Shaping a minibinder for a DUF433 protein

The target is a DUF433 domain-containing protein from a Poribacteria bacterium. The site spans several helices and nearby loops, a surface rich in arginines with tyrosines, tryptophans and leucines among them.

Target sequence: MNLRDYFDFIDNENIRIHGHRVYVDNVLSNYLWGEGPDELQQRYPQISMEKIYATILYYLANKTEVDAYMARVEKGREERYQEWLQSVASNPEYIERRERLLKAREKWIIEGKASSSGAGEPDAATVST

Starting minibinder, 86 residues: PSQEEEDAAALRLAEQIGEAYRNPKDYDIEVTKDGKTERLPASEFFSEIQRYEPGLVEPLDIVIPFSLQGYELNVVLTPEAAAAAQ

Computed backbone of the complex, before any changes:
Amino acid sequence: MNLRDYFDFIDNENIRIHGHRVYVDNVLSNYLWGEGPDELQQRYPQISMEKIYATILYYLANKTEVDAYMARVEKGREERYQEWLQSVASNPEYIERRERLLKAREKWIIEGKASSSGAGEPDAATVST
Amino acid sequence: PSQEEEDAAALRLAEQIGEAYRNPKDYDIEVTKDGKTERLPASEFFSEIQRYEPGLVEPLDIVIPFSLQGYELNVVLTPEAAAAAQ
Repeated sequence: MNLRDYFDFIDNENIRIHGHRVYVDNVLSNYLWGEGPDELQQRYPQISMEKIYATILYYLANKTEVDAYMARVEKGREERYQEWLQSVASNPEYIERRERLLKAREKWIIEGKASSSGAGEPDAATVST
Repeated sequence: PSQEEEDAAALRLAEQIGEAYRNPKDYDIEVTKDGKTERLPASEFFSEIQRYEPGLVEPLDIVIPFSLQGYELNVVLTPEAAAAAQ
């Protein structure tokens, strides 16, 4: 069995673990932040330990190639996120709902900490969004 | 339902999404649109979300856009987690 058979190389930003809707960069990001194989399987319980170890081995055996892949993925994610923000965050309904829900959440936190009466501190002094 | 009731439901869903993000092994996400429901392990749901919105740290930024596009999200225990809770 070739180590690359554990993966689906869709394109230069999209390598998935074979048989799963989980990307190699997702698994490796958690590994690099300190998660070991047991923690990774808890995060992705549908993925076998064999495939988790194959993903780690793929990185360790191909560090330069995988580092370049991770950098491309990060750049592409940021670009797609900024495009999404421009299209969605300029939507007046999104903006209004987000502002309203953030104020409602902050108000509940403040009232829960200060009092259960609902006559909390001035909203403008506590939340100005 | 009043606006206040809808807002409370959205805030409860956002809290559940955050819980599923911190404990993905325990939850599935049900995604419903046009009367059709798909059930995904939370880890796969967030893997797809992170490919689209990689800076996501606020669950409301999942809840609101999905709602505006006609999706309904439901956070449920996996069968294994539900059995262990028995």

All structures and binding outcomes here are computed, not measured. Each mutant is made from the running best and compared with it. Swapped residues always belong to the binder, and the partners they touch belong to the target.

Is binding diminished by swapping Asp7 to Pro and Asp61 to Glu? Asp7, in the first helix, forms a salt bridge with Arg100 and touches Leu101. Asp61, in the third, hydrogen-bonds to Tyr94 and pairs with Arg98.

Result: Yes, predicted binding is diminished. Pro7 only grazes the target, and Glu61 rests against Trp84 instead. Losing the arginine pairings probably hurts, and proline may also disturb the helix.

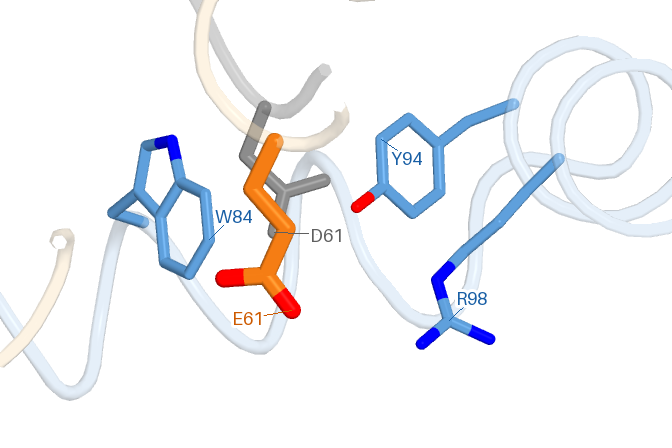
Asp61 to Glu near the target's Trp84, Tyr94 and Arg98, with the old side chain gray, the new one orange and target residues blue. Only one of the repeated predictions is pictured each time, with dashes for its possible hydrogen bonds; some don't hold up in repeat predictions, and the text doesn't count them.

Could Asp7 to Gly and Glu44 to Gln cost the binder some grip? Asp7 pairs with Arg100, while Glu44, in the second helix, lies against Arg21 and hydrogen-bonds to Gln46.

Result: Yes, the predicted grip loosens greatly. No reliable bound structure emerges, so contacts cannot explain it. Removing negative charges that face arginines is a plausible cause.

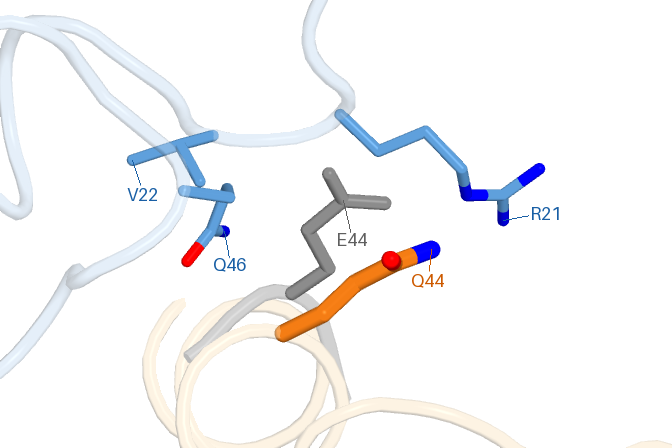
Glu44 to Gln near the target's Arg21, Val22 and Gln46.

Do Ser47 to Val and Tyr52 to Asn reduce affinity? Both sit in the second helix, where Ser47 touches Val22 and hydrogen-bonds to Asn26, and Tyr52 brushes Arg77, Arg80 and Tyr81.

Result: No, predicted affinity increases, and this mutant becomes the running best. Val47 nestles against Val22, Tyr23 and Asn26, while Asn52 only skims Arg80. Extra nonpolar contact may outweigh the lost hydrogen bond, though either swap could be responsible.

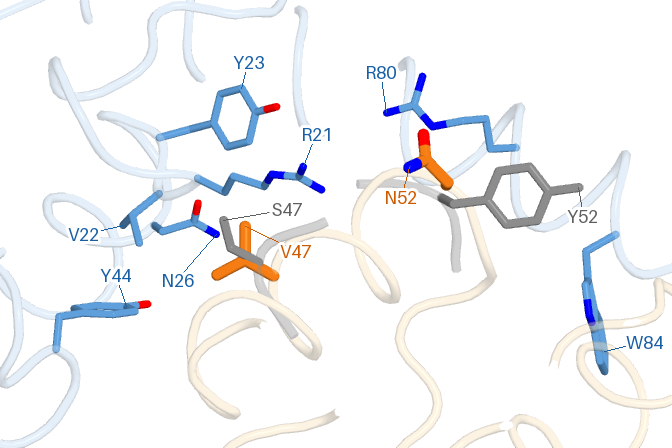
Ser47 to Val and Tyr52 to Asn near the target's Val22, Tyr23, Asn26 and Arg80.

Do Glu44 to Asp and Asp61 to Phe tend to improve or spoil binding? Glu44 now touches His20, Arg21, Val22 and Gln46, hydrogen-bonding to Gln46 and the Arg21 backbone. Asp61 holds Tyr94 and Arg98.

Result: They spoil predicted binding badly. Asp44 keeps the Gln46 bond but loses the backbone bond, His20 and Val22, apparently for lack of reach. Phe61 leans on Arg98 but cannot replace the polar bonds.

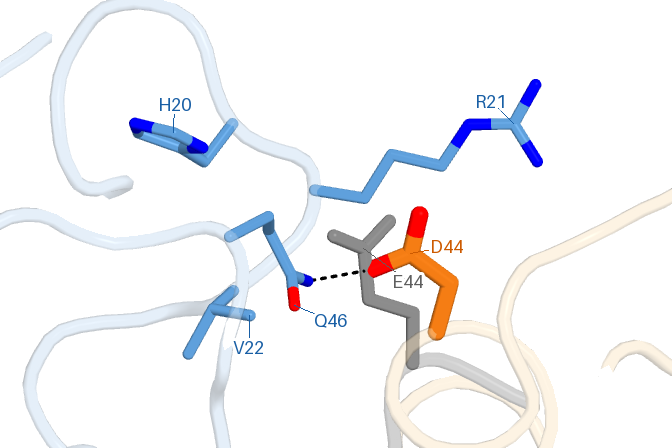
Glu44 to Asp near the target's His20, Arg21, Val22 and Gln46.

Is binding diminished by Arg51 to Lys and Leu68 to Phe? Arg51, in the second helix, pairs with Asp25, rests on Tyr23 and hydrogen-bonds to Glu13, Asn14, Tyr69 and Arg80. Leu68, in the third, lies against Glu93 and Tyr94.

Result: Yes, predicted binding is greatly diminished. Lys51 keeps only Tyr23 and its backbone bond to Arg80, and Phe68 loses Tyr94. Arginine's broad, flat tip and leucine's shape may both fit better here.

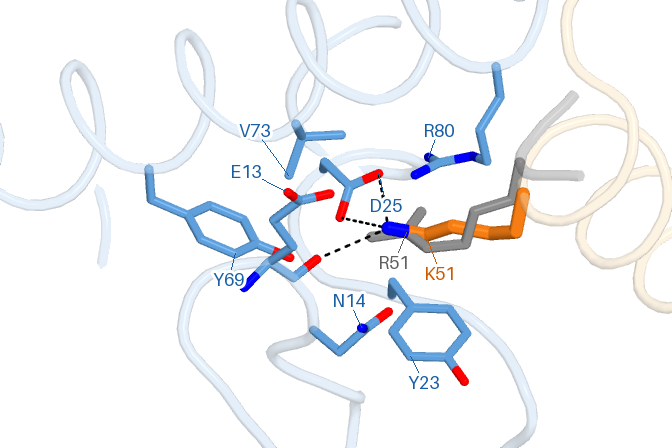
Arg51 to Lys near the target's Glu13, Asn14, Tyr23, Asp25 and Arg80.

Could Glu38 to Phe and Leu60 to Gln loosen the grip? Glu38, on a strand, pairs with Arg21. Leu60, in the third helix, sits against Leu101, Leu102 and Arg105.

Result: Yes, the modelled grip loosens. Phe38 finds no lasting partner, and Gln60 retains only Leu102. The likely costs are a lost salt bridge and a polar group on a greasy patch.

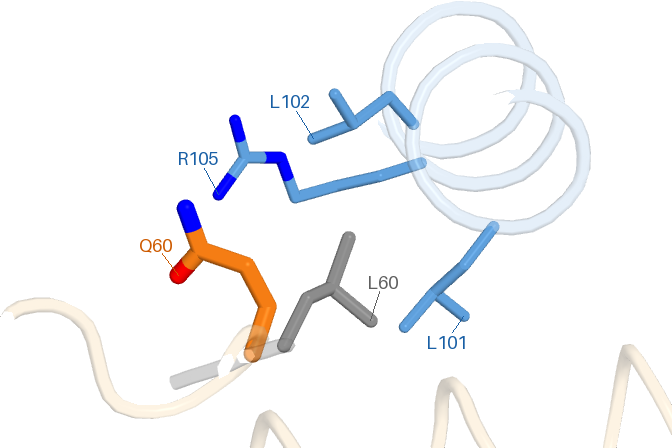
Leu60 to Gln near the target's Leu101, Leu102 and Arg105.

Do Glu44 to Lys and Glu53 to Asn reduce affinity? Glu44 holds the loop around Arg21, and Glu53, in a binder loop, hydrogen-bonds to Trp84.

Result: Yes, predicted affinity falls sharply. Lys44 has no stable contact, Asn53 hardly reaches Tyr81 and Trp84, and the binder shifts, losing its Glu38 salt bridge too. Repulsion between lysine and Arg21 is a reasonable suspect.

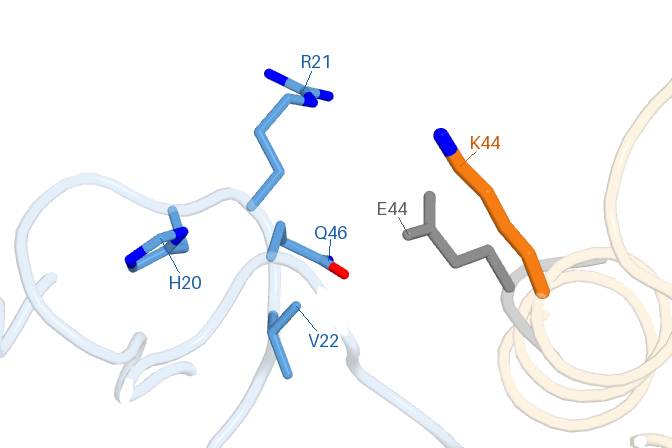
Glu44 to Lys near the target's His20, Arg21, Val22 and Gln46.

Do Glu15 to Pro and Glu48 to Val improve or spoil binding? Glu15, in the first helix, touches Trp108. Glu48, in the second, lies against Arg21 and hydrogen-bonds to Tyr23.

Result: They spoil predicted binding severely. Neither new residue holds the target, and the first helix's contacts move toward Arg97. Valine cannot make the Tyr23 bond, and proline may distort its helix.

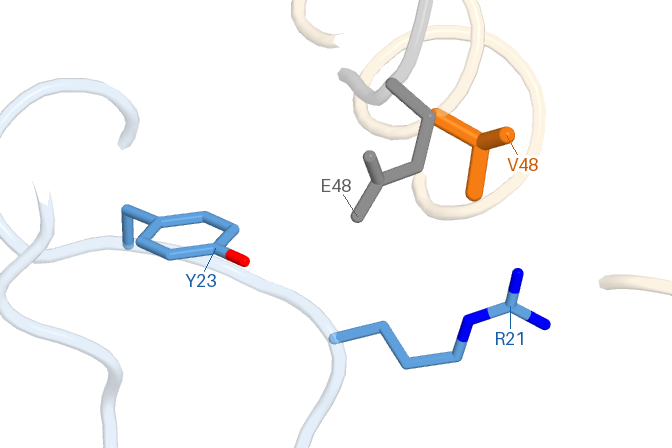
Glu48 to Val near the target's Arg21 and Tyr23.

Is binding diminished by Glu38 to Gln and Glu44 to Asp? Both glutamates meet Arg21, Glu38 through its charge and Glu44 partly through a hydrogen bond to the backbone.

Result: Yes, computed binding is diminished. Gln38 loses contact and Asp44 only brushes Arg21. These near-identical replacements suggest that charge matters at position 38 and length at 44, although their effects cannot be separated.

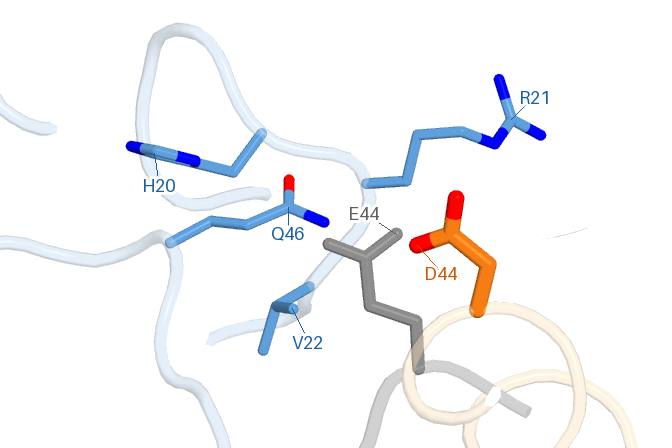
Glu44 to Asp beside the target's Arg21, with His20, Val22 and Gln46.

Could Glu44 to Lys and Asp61 to Glu cost some grip? Glu44 engages the Arg21 loop and Gln46, while Asp61 bonds to Tyr94 and Arg98.

Result: Yes, the predicted grip loosens drastically. The bound structure is too uncertain to read contacts from, but both swaps have already appeared in mutants with weaker predicted binding.

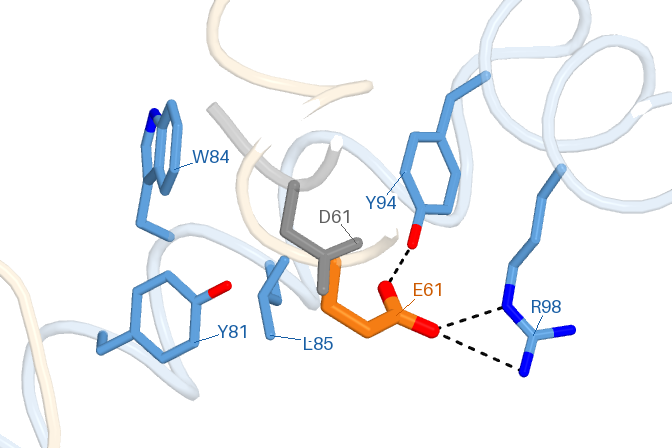
Asp61 to Glu near the target's Trp84, Tyr94 and Arg98.

Do Gln3 to Glu and Pro65 to Met reduce affinity? Gln3, early in the first helix, touches Arg100. Pro65, in the third, touches Tyr94.

Result: No, predicted affinity increases, making this the running best. Glu3 adds a salt bridge to Arg100 and Met65 stays against Tyr94, though the binder's Glu58 loses its pairing with Arg105. The added charge may help, as may relieving a helix of proline.

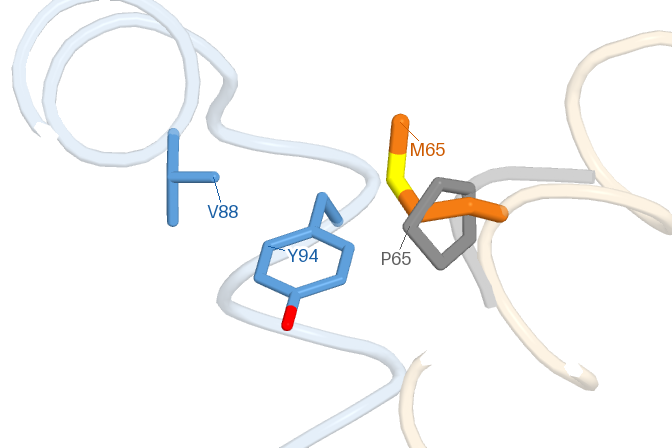
Pro65 to Met near the target's Val88 and Tyr94.

Do Ala8 to Lys and Arg12 to Glu improve or spoil binding? Both are in the first helix, without lasting target contacts.

Result: Neither, by prediction, so the running best stays. The new side chains also stay clear of the target, which probably explains why their charges matter little.

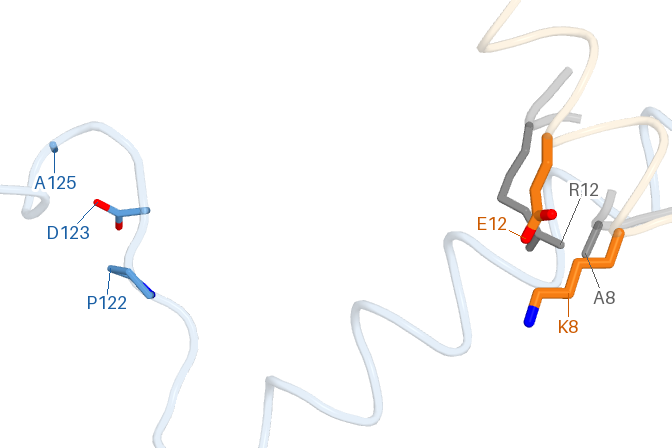
Arg12 to Glu and Ala8 to Lys, with the target's Pro122, Asp123 and Ala125.

Is binding diminished by Glu3 to Ser and Glu48 to Ser? Glu3 pairs with Arg100, and Glu48 meets Arg21 and Tyr23.

Result: Yes, predicted binding is greatly diminished, with no dependable bound structure to inspect. Serine presumably lacks the reach and charge to stand in at one or both positions.

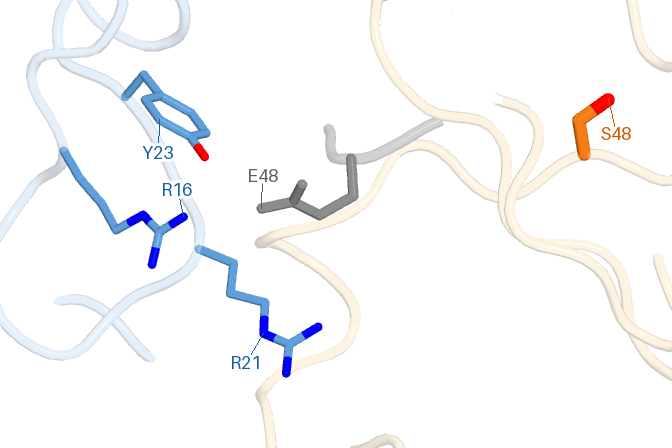
Glu48 to Ser, laid onto the earlier design's pose, near the target's Arg16, Arg21 and Tyr23.

Could Leu13 to Ile and Leu40 to Glu loosen the grip? Leu13, in the first helix, has no regular partner. Leu40, on a strand, rests against Arg21.

Result: No, the modelled grip stays about as before, and the swaps are not kept. Ile13 remains out of contact, while Glu40 forms a salt bridge with Arg21. That arginine already has acidic neighbours, so another may add little.

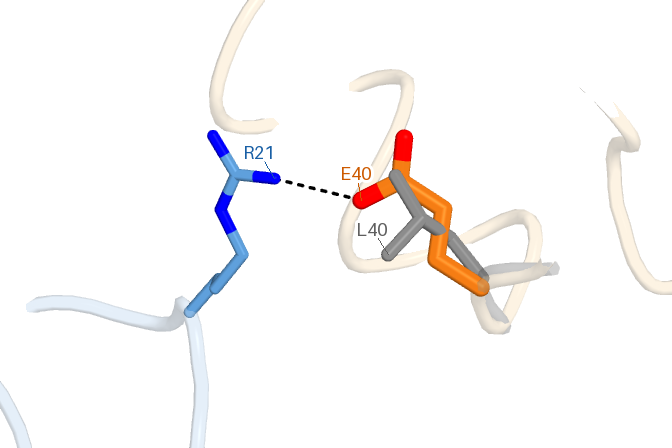
Leu40 to Glu beside the target's Arg21.

Do Leu13 to Tyr and Glu19 to Lys reduce affinity? Neither first-helix residue touches the target consistently.

Result: No, predicted affinity seems steady, and the running best is unchanged. Tyr13 reaches Val127, Ser128 and Thr129, and Lys19 grazes Pro122. This tail of the target may be too flexible to offer much purchase.

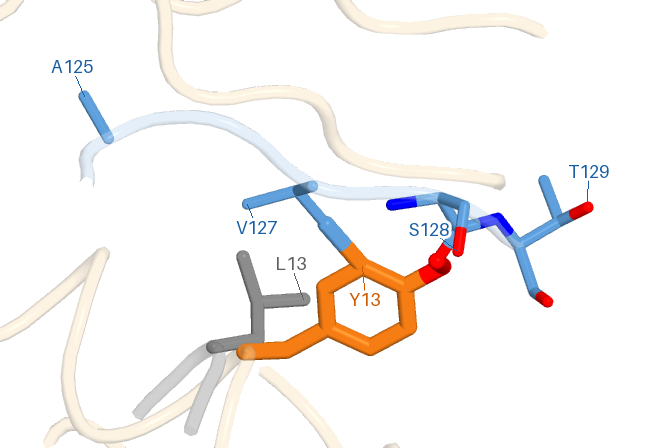
Leu13 to Tyr near the target's Val127, Ser128 and Thr129.

Do Leu40 to His and Phe66 to Leu improve or spoil binding? Leu40 touches Arg21, while Phe66, in the third helix, has no stable partner.

Result: They are predicted to do neither and are left behind. Neither new residue holds the target, suggesting that the contact from position 40 is dispensable.

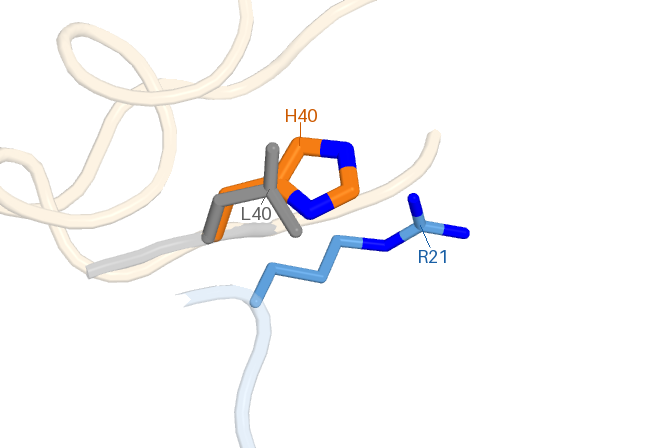
Leu40 to His near the target's Arg21.

Is binding diminished by Arg12 to Asn and Glu72 to Val? Neither Arg12 nor Glu72, on the third strand, makes lasting target contact.

Result: No, predicted binding is essentially undiminished, and the running best stands. Both replacements stay off the interface, the likely reason so little changes.

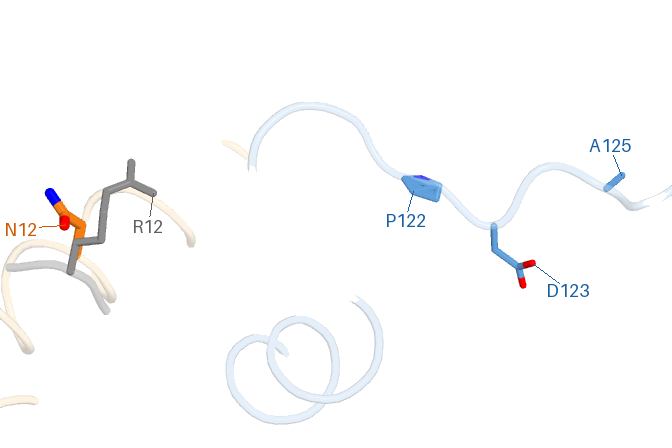
Arg12 to Asn, with the target's Pro122, Asp123 and Ala125.

Could Glu15 to Val and Met65 to Phe cost some grip? Glu15 lies against Trp108, and Met65 against Tyr94.

Result: No, the predicted grip stays much the same, so neither swap carries forward. The binder shifts, with Val15 still on Trp108 and Phe65 meeting Val88 instead. Position 15 apparently needs no charge, and 65 seems to accept another large nonpolar residue.

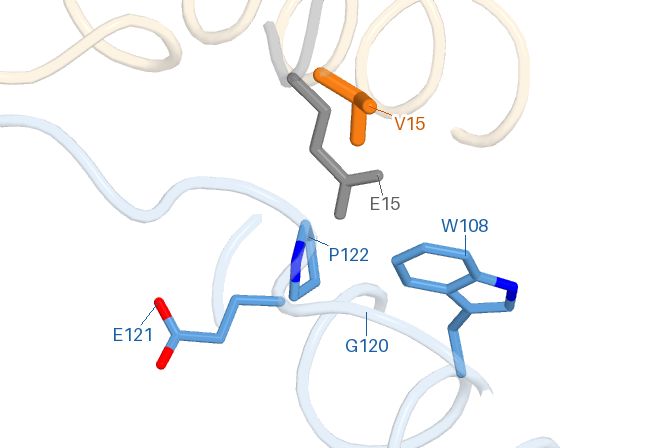
Glu15 to Val near the target's Trp108.

Do Arg51 to Lys and Leu68 to His reduce affinity? Arg51 engages Glu13, Asn14, Tyr23, Asp25 and Arg80, while Leu68 rests on Glu93 and Tyr94.

Result: Yes, predicted affinity drops steeply. Lys51 keeps all those partners this time, but His68 only skims Glu93. The binder shifts, its Met65 leaving Tyr94 and its Ser67 losing a hydrogen bond to Arg97. That points toward position 68, although lysine may contribute.

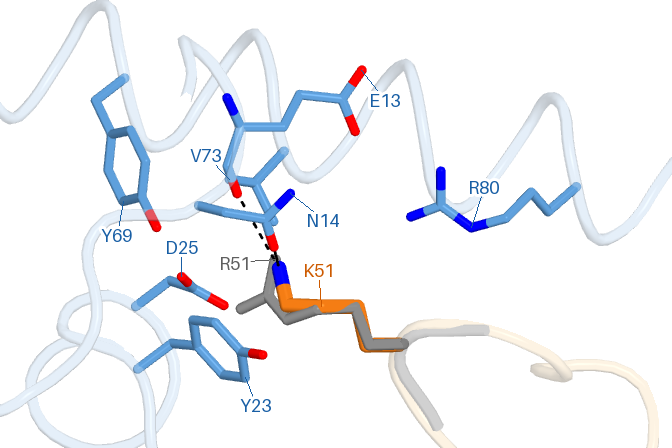
Arg51 to Lys among the target's Glu13, Asn14, Tyr23, Asp25 and Arg80.

The best design overall carries Gln3 to Glu, Ser47 to Val, Tyr52 to Asn and Pro65 to Met. It is predicted to bind far better than the start, with a confidently modelled interface.

Final sequence: PSEEEEDAAALRLAEQIGEAYRNPKDYDIEVTKDGKTERLPASEFFVEIQRNEPGLVEPLDIVIMFSLQGYELNVVLTPEAAAAAQ

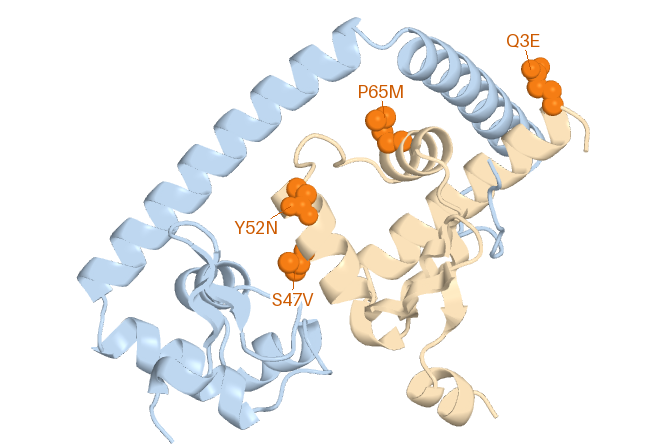
The final complex, with the target pale blue, the binder pale orange and side chains that differ from the start as orange spheres.

Because swaps came in pairs, lessons about single positions are inferences. The predictions favor acids facing the target's arginines: the binder's Glu3 and Asp7 at Arg100, Asp61 at Arg98 and Tyr94, and Glu38, Glu44 and Glu48 around Arg21. Length appears to matter, with glutamate preferred at 44 and aspartate at 61. They also favor keeping the binder's Arg51 by the target's Asp25, and nonpolar side chains elsewhere: Val47 against Val22 and Tyr23, Leu60 and the untested Ile64 against Leu101, and Met65 and Leu68 against Tyr94.

The predictions argue against removing or reversing those negative charges, proline in the first helix, glutamine at 60, and rings at 68. Binder positions 8, 12, 13, 19, 40, 66 and 72 tolerate the swaps tried, and reaching for the target's tail brings no predicted gain.